The target is riboflavin kinase from Candidatus Roizmanbacteria.

Target sequence: MTTFTSHQIKGRGRARKLGYPTINLEIPENLDLKEGVYGVQFMVDEKKYLGAMHYGPSPTFNDEEKTLEVFLIDLKDKAIPETNGKTLRINILKYLREILSFKDIDKLTNQIIEDIREIISLKDD

Starting nanobody binder, numbered sequentially: DVQLQASGGGSVQAGGSLRLSCVASQNISRFYFLGWYRQVPGSQRERVALIGFGGTHYAGSVEGRFTISRDNAKNSIYLQMNNLKPEDSAVYYCRAVNINVYWGQGTQVTVSS

Structure prediction before any mutation:
């Protein structure tokens, strides 16, 4: 199981489709992960969250710069945690898939739902 | 189980406005996607508007005229329809998605010339 720490960096101000908030992370110098989408456990202030982590170039902006972003899932009524200025711990739970680009918003939303289903299924372990 | 109740349809002259409402039986803050679809007899349902956490997406034919919104305290989503055209006449359905997909009953919108 791969675990690393990081810190929030200023976001690029780029909104993902449908306004999902992401936490932009500094890429650790020694990060040895293939590009893709991962299910992760995200920790801040001793609280644990499930997340989908995107590592690689942004398909929406056709950007060559790699980003490391986490989208928190299954928050229910929880507030998004305060992350600025804090040490963040990421536990990799599972590699889900390669980064995909979608022109059709229906295909994008279906893929996001499948990702969420897969990540939530990891809670039973 | 989640139930969705759509309302607010009716008849209006072209250029008029209507506001559709959809009330969920459970807390809508748990849905990743909420939306409105519409269907004309003989056609498949088409997406009109989607709303996620705060971002929206609209069909090109309604962009600038329709506004989707949500009120988590009232477990409701809305579609404000302005400057209505006869081609907007359809049965409108609300949809809510978490790991499951839920549909509301339709509400008829009729726009006359």
């Amino acid at each position: 199981m791969t675990t690393f720490t990081s810190h929030q960096i200023k976001g690029r101000g780029r909104a993902r489709k449908l306004g999902y908030p992401t936490i932009n992370l500094e890429i650790p110098e020694n990060l040895d992960l293939k590009e893709g989408v991962y299910g992760v456990q995200f920790m801040v202030d001793e609280k644990k969250y499930l997340g989908a982590m995107h590592y690689g170039p942004s398909p929406t902006f056709n950007d060559e710069e790699k980003t490391l972003e986490v989208f928190l899932i299954d928050l229910k009524d929880k507030a998004i945690p305060e992350t600025n200025g804090k040490t963040l711990r990421i536990n990799i739970l599972k590699y889900l898939r390669e980064i995909l680009s979608f022109k059709d918003i229906d295909k994008l939303t279906n893929q996001i739902i499948e990702d969420i289903r897969e990540i939530i299924s990891l809670k039973d372990d | 189980d989640v139930q969705l109740q759509a309302s607010g349809g009716g008849s209006v002259q072209a250029g008029g406005s209507l506001r559709l409402s959809c009330v969920a039986s459970q807390n809508i803050s748990r849905f990743y996607f909420l939306g409105w679809y519409r269907q004309v007899p003989g056609s498949q349902r088409e997406r009109v508007a989607l709303i996620g956490f705060g971002g929206t997406h609209y069909a090109g034919s309604v962009e600038g005229r329709f506004t989707i919104s949500r009120d988590n305290a009232k477990n409701s989503i809305y579609l404000q329809m302005n400057n209505l055209k006869p081609e907007d006449s359809a049965v409108y359905y609300c949809r809510a998605v978490n790991i499951n997909v839920y549909w509301g009953q339709g509400t008829q919108v009729t726009v006359s010339s």

All structures and effects on binding are computed estimates that have not been tested by experiment.

Carrying S29Y, the binder is predicted to interact with the target more strongly than the starting design does. In CDR1, serine only grazes target K76 and D77, whereas the tyrosine ring rests against target I80. The pose also shifts, bringing binder R30 against target K76 and binder Y32 against target I73, so the gain may extend beyond the ring itself. This design becomes the parent sequence.

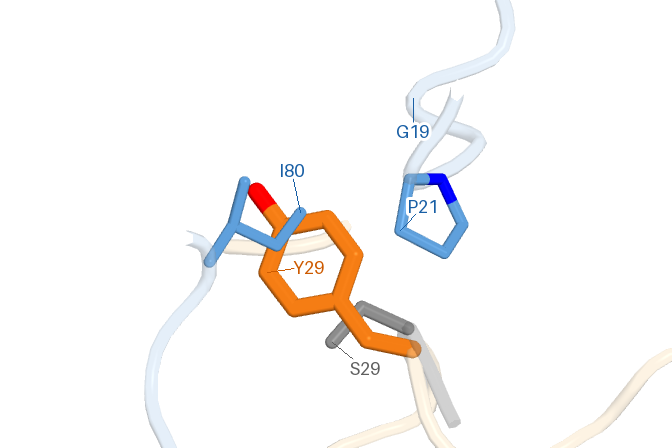
S29Y near target G19, P21 and I80, with the old binder overlaid on the new pose, the old side chain gray, the new one orange and target residues blue. Throughout, dashed lines are the polar contacts of just the one model drawn; some don't hold up in repeat predictions, and the text doesn't count them.

The binder is altered by R30S, and its modeled grip stays about the same. Arginine lies against target K76 and hydrogen-bonds to its backbone, while serine hardly reaches it. Those contacts appear dispensable, but removing them gains nothing, and the parent sequence stands.

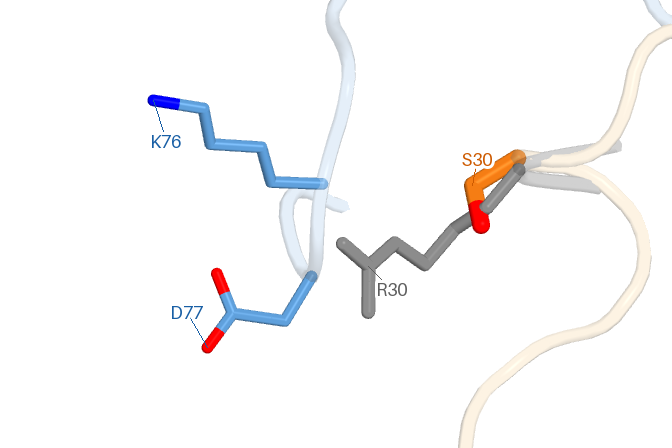
R30S beside target K76 and D77.

For Y32E, the predicted verdict is detrimental. This CDR1 tyrosine packs against target I73, I113 and I116 and hydrogen-bonds to the backbone of target D74. Glutamate keeps only the I116 contact. A charged side chain is probably a poor replacement for a ring among isoleucines, and Y32 stays.

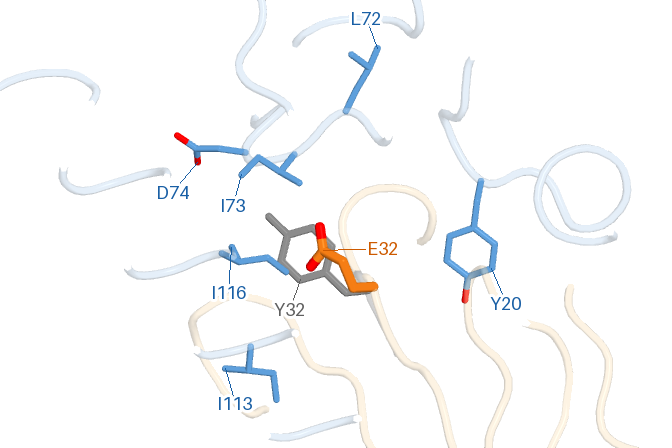
Y32E among target I73, D74, I113 and I116.

Once Y32F/N98M/I99Y is introduced, the computed interaction weakens. Phenylalanine still meets target I73 and I116 but lacks the hydroxyl to bond with target D74. In CDR3, M98 makes little contact, and Y99 trades isoleucine's packing and hydrogen bond with target R117 for contacts with target D74 and I120. The pose moves too. No single substitution can be blamed, and none is kept.

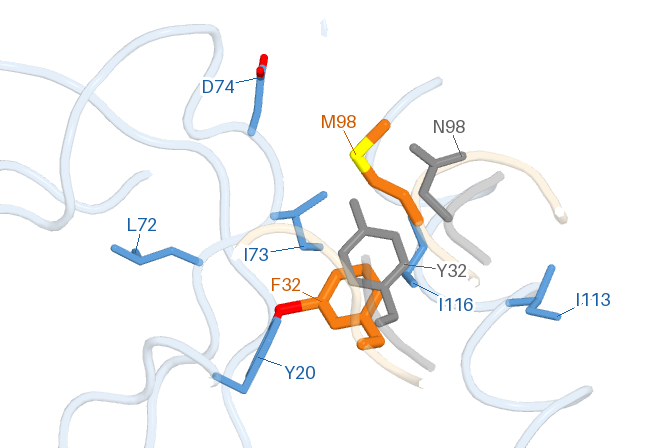
Y32F and N98M with target Y20, I73, D74, I113 and I116.

Where R30V/Y32K/F33L is made, predicted affinity falls sharply. No reliable pose emerges, so the new contacts are unknown. The design removes two aromatic rings that cover target isoleucines, including binder F33 on target I112 and I113. That is a plausible cause, though the three effects cannot be separated. The parent sequence is retained.

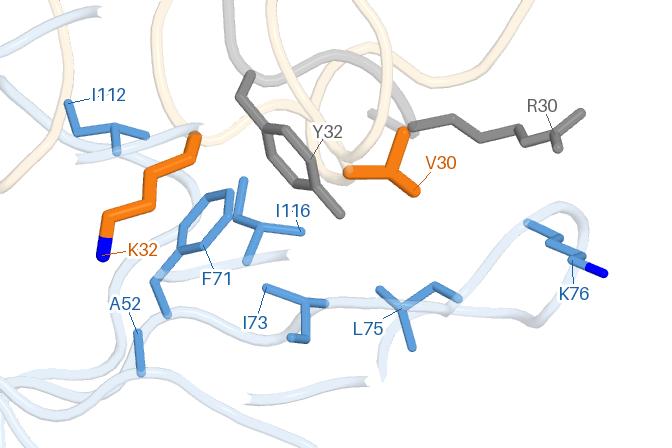
Y32K and R30V with target F71, I73, K76, I112 and I116.

With F33Y, expected target engagement is comparable to that of the parent sequence. Both rings sit on target T109, I112 and I113, and the added hydroxyl finds no hydrogen-bond partner on the target. Either aromatic seems to suit this helical surface, and F33 remains.

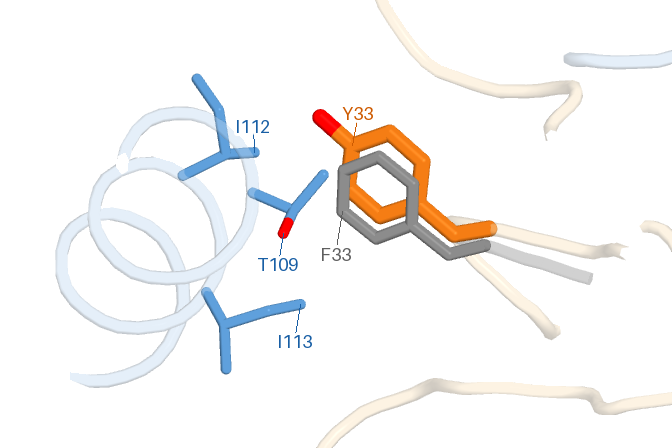
F33Y against target T109, I112 and I113.

Carrying Y29H, the binder roughly matches the parent sequence in predicted binding. Histidine preserves the contact with target I80, adds target L75 and hydrogen-bonds to the backbone of target K78. Meanwhile, binder I51 and G52 lose backbone hydrogen bonds to target Y20. A smaller ring appears adequate here, but Y29 is kept.

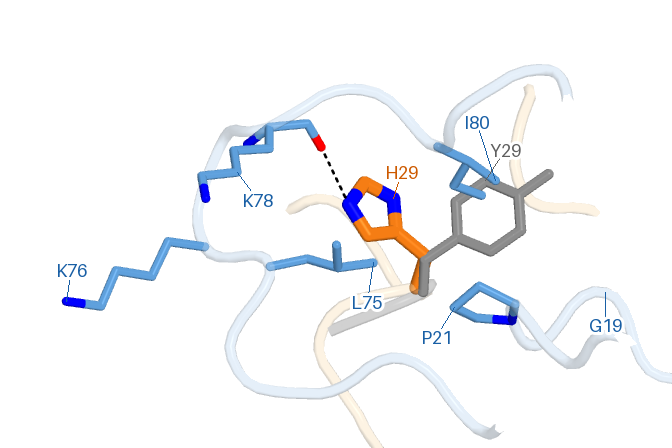
Y29H near target L75, K78 and I80.

The substitution G54M tightens the binder's modeled grip. In CDR2, glycine only skims target R14 and T60, while methionine comes loosely alongside target T60, I105, L108, T109 and I112. A flexible nonpolar chain may suit this largely hydrophobic area, although such light contacts do not fully explain the gain. A backbone hydrogen bond to target Y20 is lost at binder G52 and gained at binder Y32. M54 joins the parent sequence.

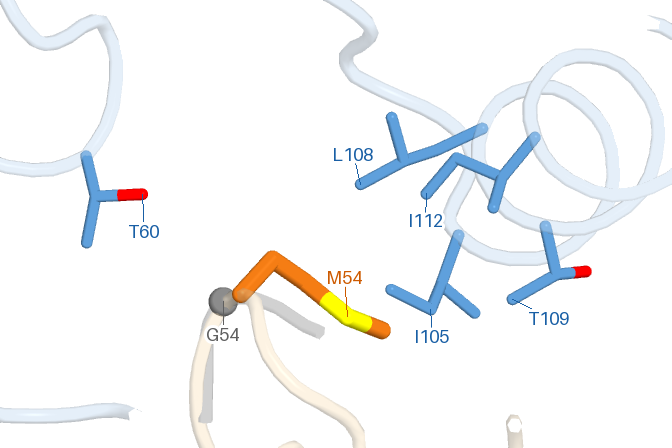
G54M with target T60, I105, L108, T109 and I112.

The Y32H variant is predicted to be detrimental. Histidine holds on to target I73 and I116 and keeps the backbone bond to target Y20, but loses target F71, I113 and the hydrogen bond to D74. As with glutamate and phenylalanine, that last bond disappears, suggesting that tyrosine's reach and hydroxyl matter. Y32 is retained.

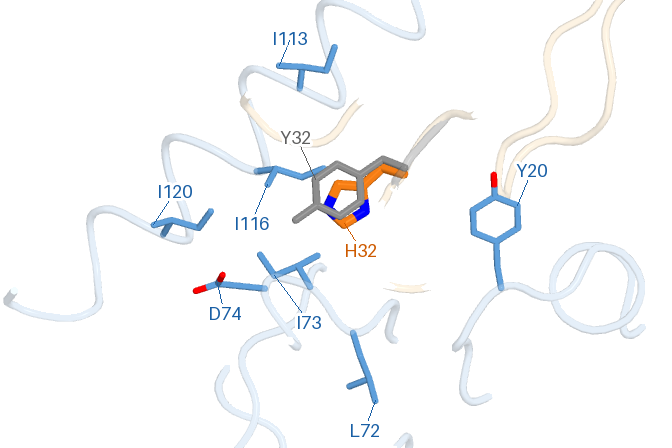
Y32H among target Y20, I73, D74, I113 and I116.

Once G52I is introduced, the computed interaction persists essentially unaltered. This CDR2 glycine barely meets target L18 and Y20, whereas isoleucine packs against target L108. Elsewhere, binder Y32 loses target I113, and binder framework residue R70 switches from target Y20 to G19. Gains and losses may cancel, and the parent sequence is unchanged.

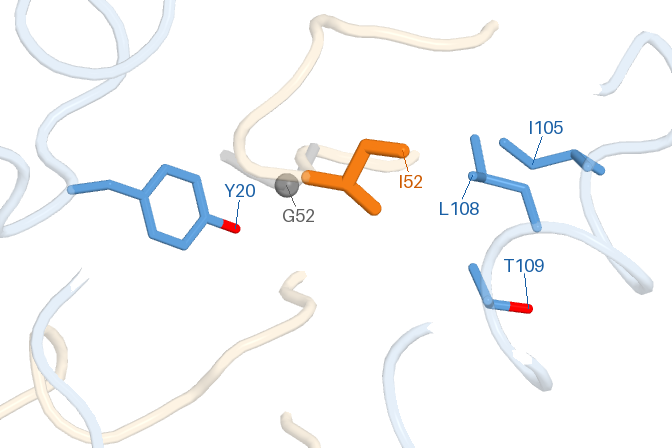
G52I near target Y20, I105, L108 and T109.

Where G55A is made, predicted affinity slips. Glycine and alanine both just brush target L18, so the contacts do not explain the decline. The substitution is dropped.

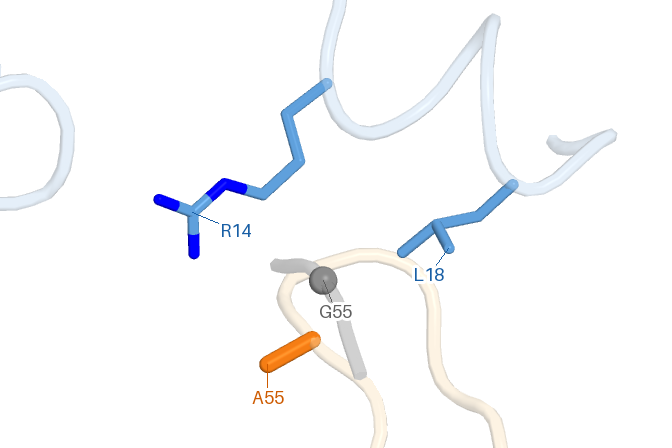
G55A beside target R14 and L18.

With N98Y, expected target engagement is greatly reduced. Asparagine only grazes target I113, while tyrosine hydrogen-bonds to target D74. Binder Y32, which also bonds to D74, loses its contact with target I113. The bulky newcomer may disturb that tyrosine, though the contacts hardly account for so large a drop. The design is set aside.

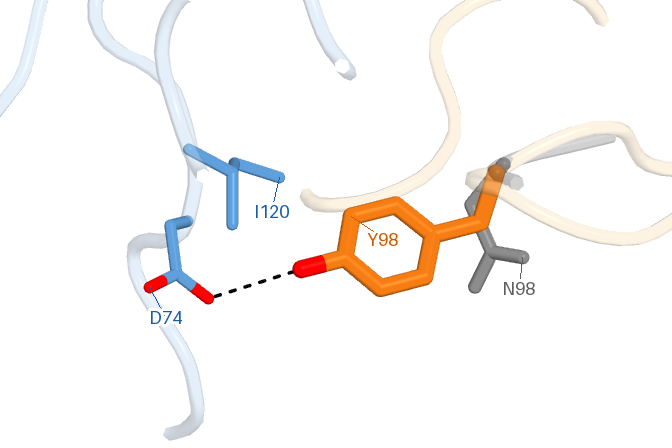
N98Y with target D74 and I120.

Carrying G52I/G55Y/N98D, the binder is predicted to hold the target more strongly than the parent sequence does. I52 now packs on target I105 and T109, while Y55 and D98, like their predecessors, only skim target L18 and I113, respectively. Binder Y32 gains packing on target Y20 but loses its backbone bond there and its contact with target F71. Since G52I alone was neutral, the benefit presumably needs one or both of its companions. All three enter the parent sequence.

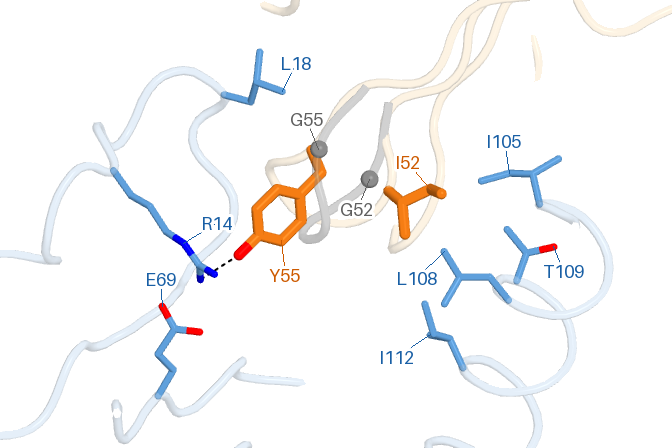
G52I and G55Y with target L18, I105, L108, T109 and I112.

The binder is altered by Y29A, and its modeled grip loosens. Tyrosine by now packs on target L75 and I80 and hydrogen-bonds to the backbone of target K78. Alanine keeps only I80. Together with the serine and histidine results, this suggests that the position needs a ring long enough to span this target loop. Y29 stays.

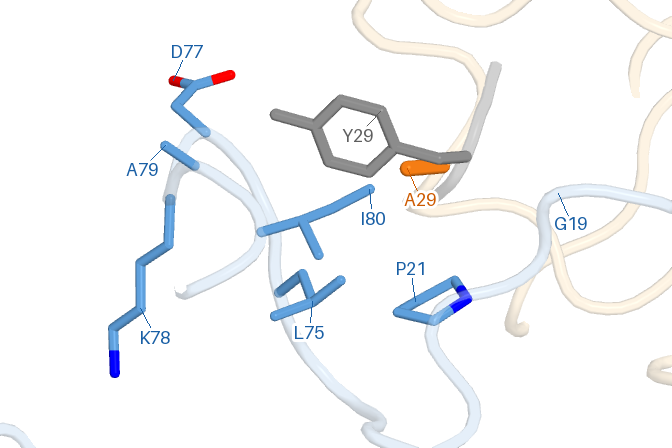
Y29A near target L75, K78 and I80.

For L50Y, the predicted verdict is strongly detrimental. The CDR2 leucine lightly touches target I105 and T109, whereas tyrosine packs on T109 and hydrogen-bonds to both it and target D106. However, the pose shifts: binder Y32 loses target I73 and D74, and binder F33 loses T109. The larger residue seems to make its new bonds at the expense of more valuable contacts, so L50 remains.

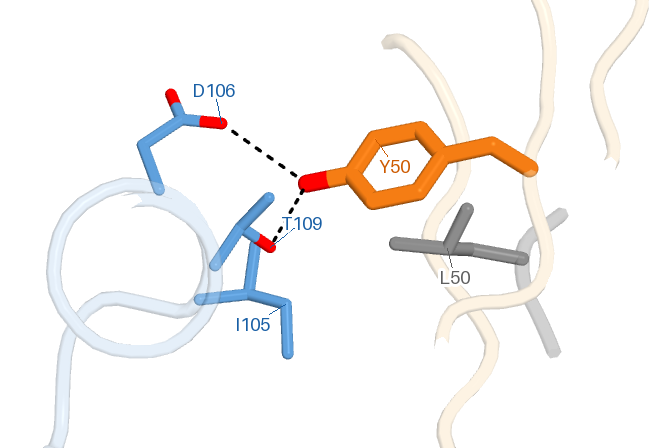
L50Y against target I105, D106 and T109.

Once T56V is introduced, the computed interaction is about the same. This CDR2 threonine rests on target L18, while valine makes no consistent target contact. That packing apparently contributes little, and the parent sequence keeps T56.

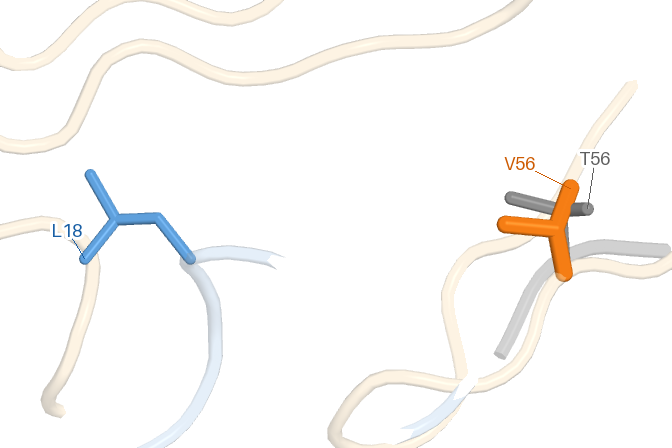
T56V beside target L18.

The best design overall carries S29Y/G52I/G54M/G55Y/N98D. It is predicted to bind far better than the starting design, and its interface is modeled with confidence.

Final sequence: DVQLQASGGGSVQAGGSLRLSCVASQNIYRFYFLGWYRQVPGSQRERVALIIFMYTHYAGSVEGRFTISRDNAKNSIYLQMNNLKPEDSAVYYCRAVDINVYWGQGTQVTVSS

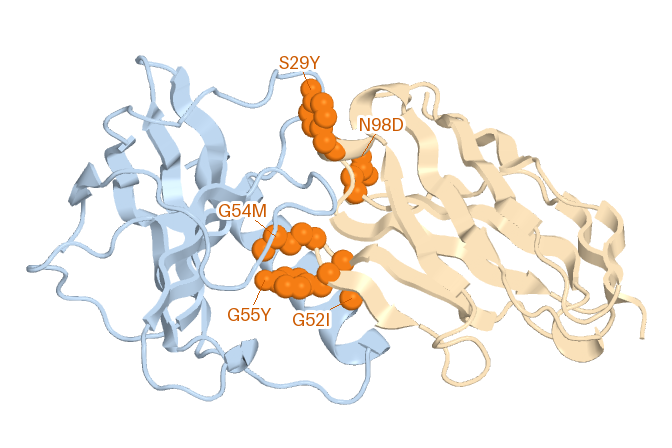
The final complex, with the target pale blue, the binder pale orange and side chains that differ from the start as orange spheres.

The predictions favor a binder that covers this target's hydrophobic surface with aromatic rings, especially from CDR1. Position 32 does best as tyrosine, packing on target Y20, I73 and I116 while bonding to the backbone of D74. Position 29 accepts tyrosine or histidine against target L75 and I80, and position 33 accepts phenylalanine or tyrosine against target T109, I112 and I113.

In CDR2, the models favor methionine at 54, which ends up on target L18, T22 and F71. Isoleucine at 52 covers target I105 and T109, but shows a benefit only alongside binder Y55 and D98. Binder F53 and H57 add packing, and binder R47 forms a salt bridge with target D106, though none of these was varied. Binder I99 rests on target R117, while positions 30 and 56 tolerate the substitutions tried there alone.

The predictions argue against small side chains at binder position 29, replacing the tyrosine at 32, alanine at 55, and tyrosine at 50 or 98. A new hydrogen bond appears to be a poor trade when it comes with the loss of established CDR1 contacts.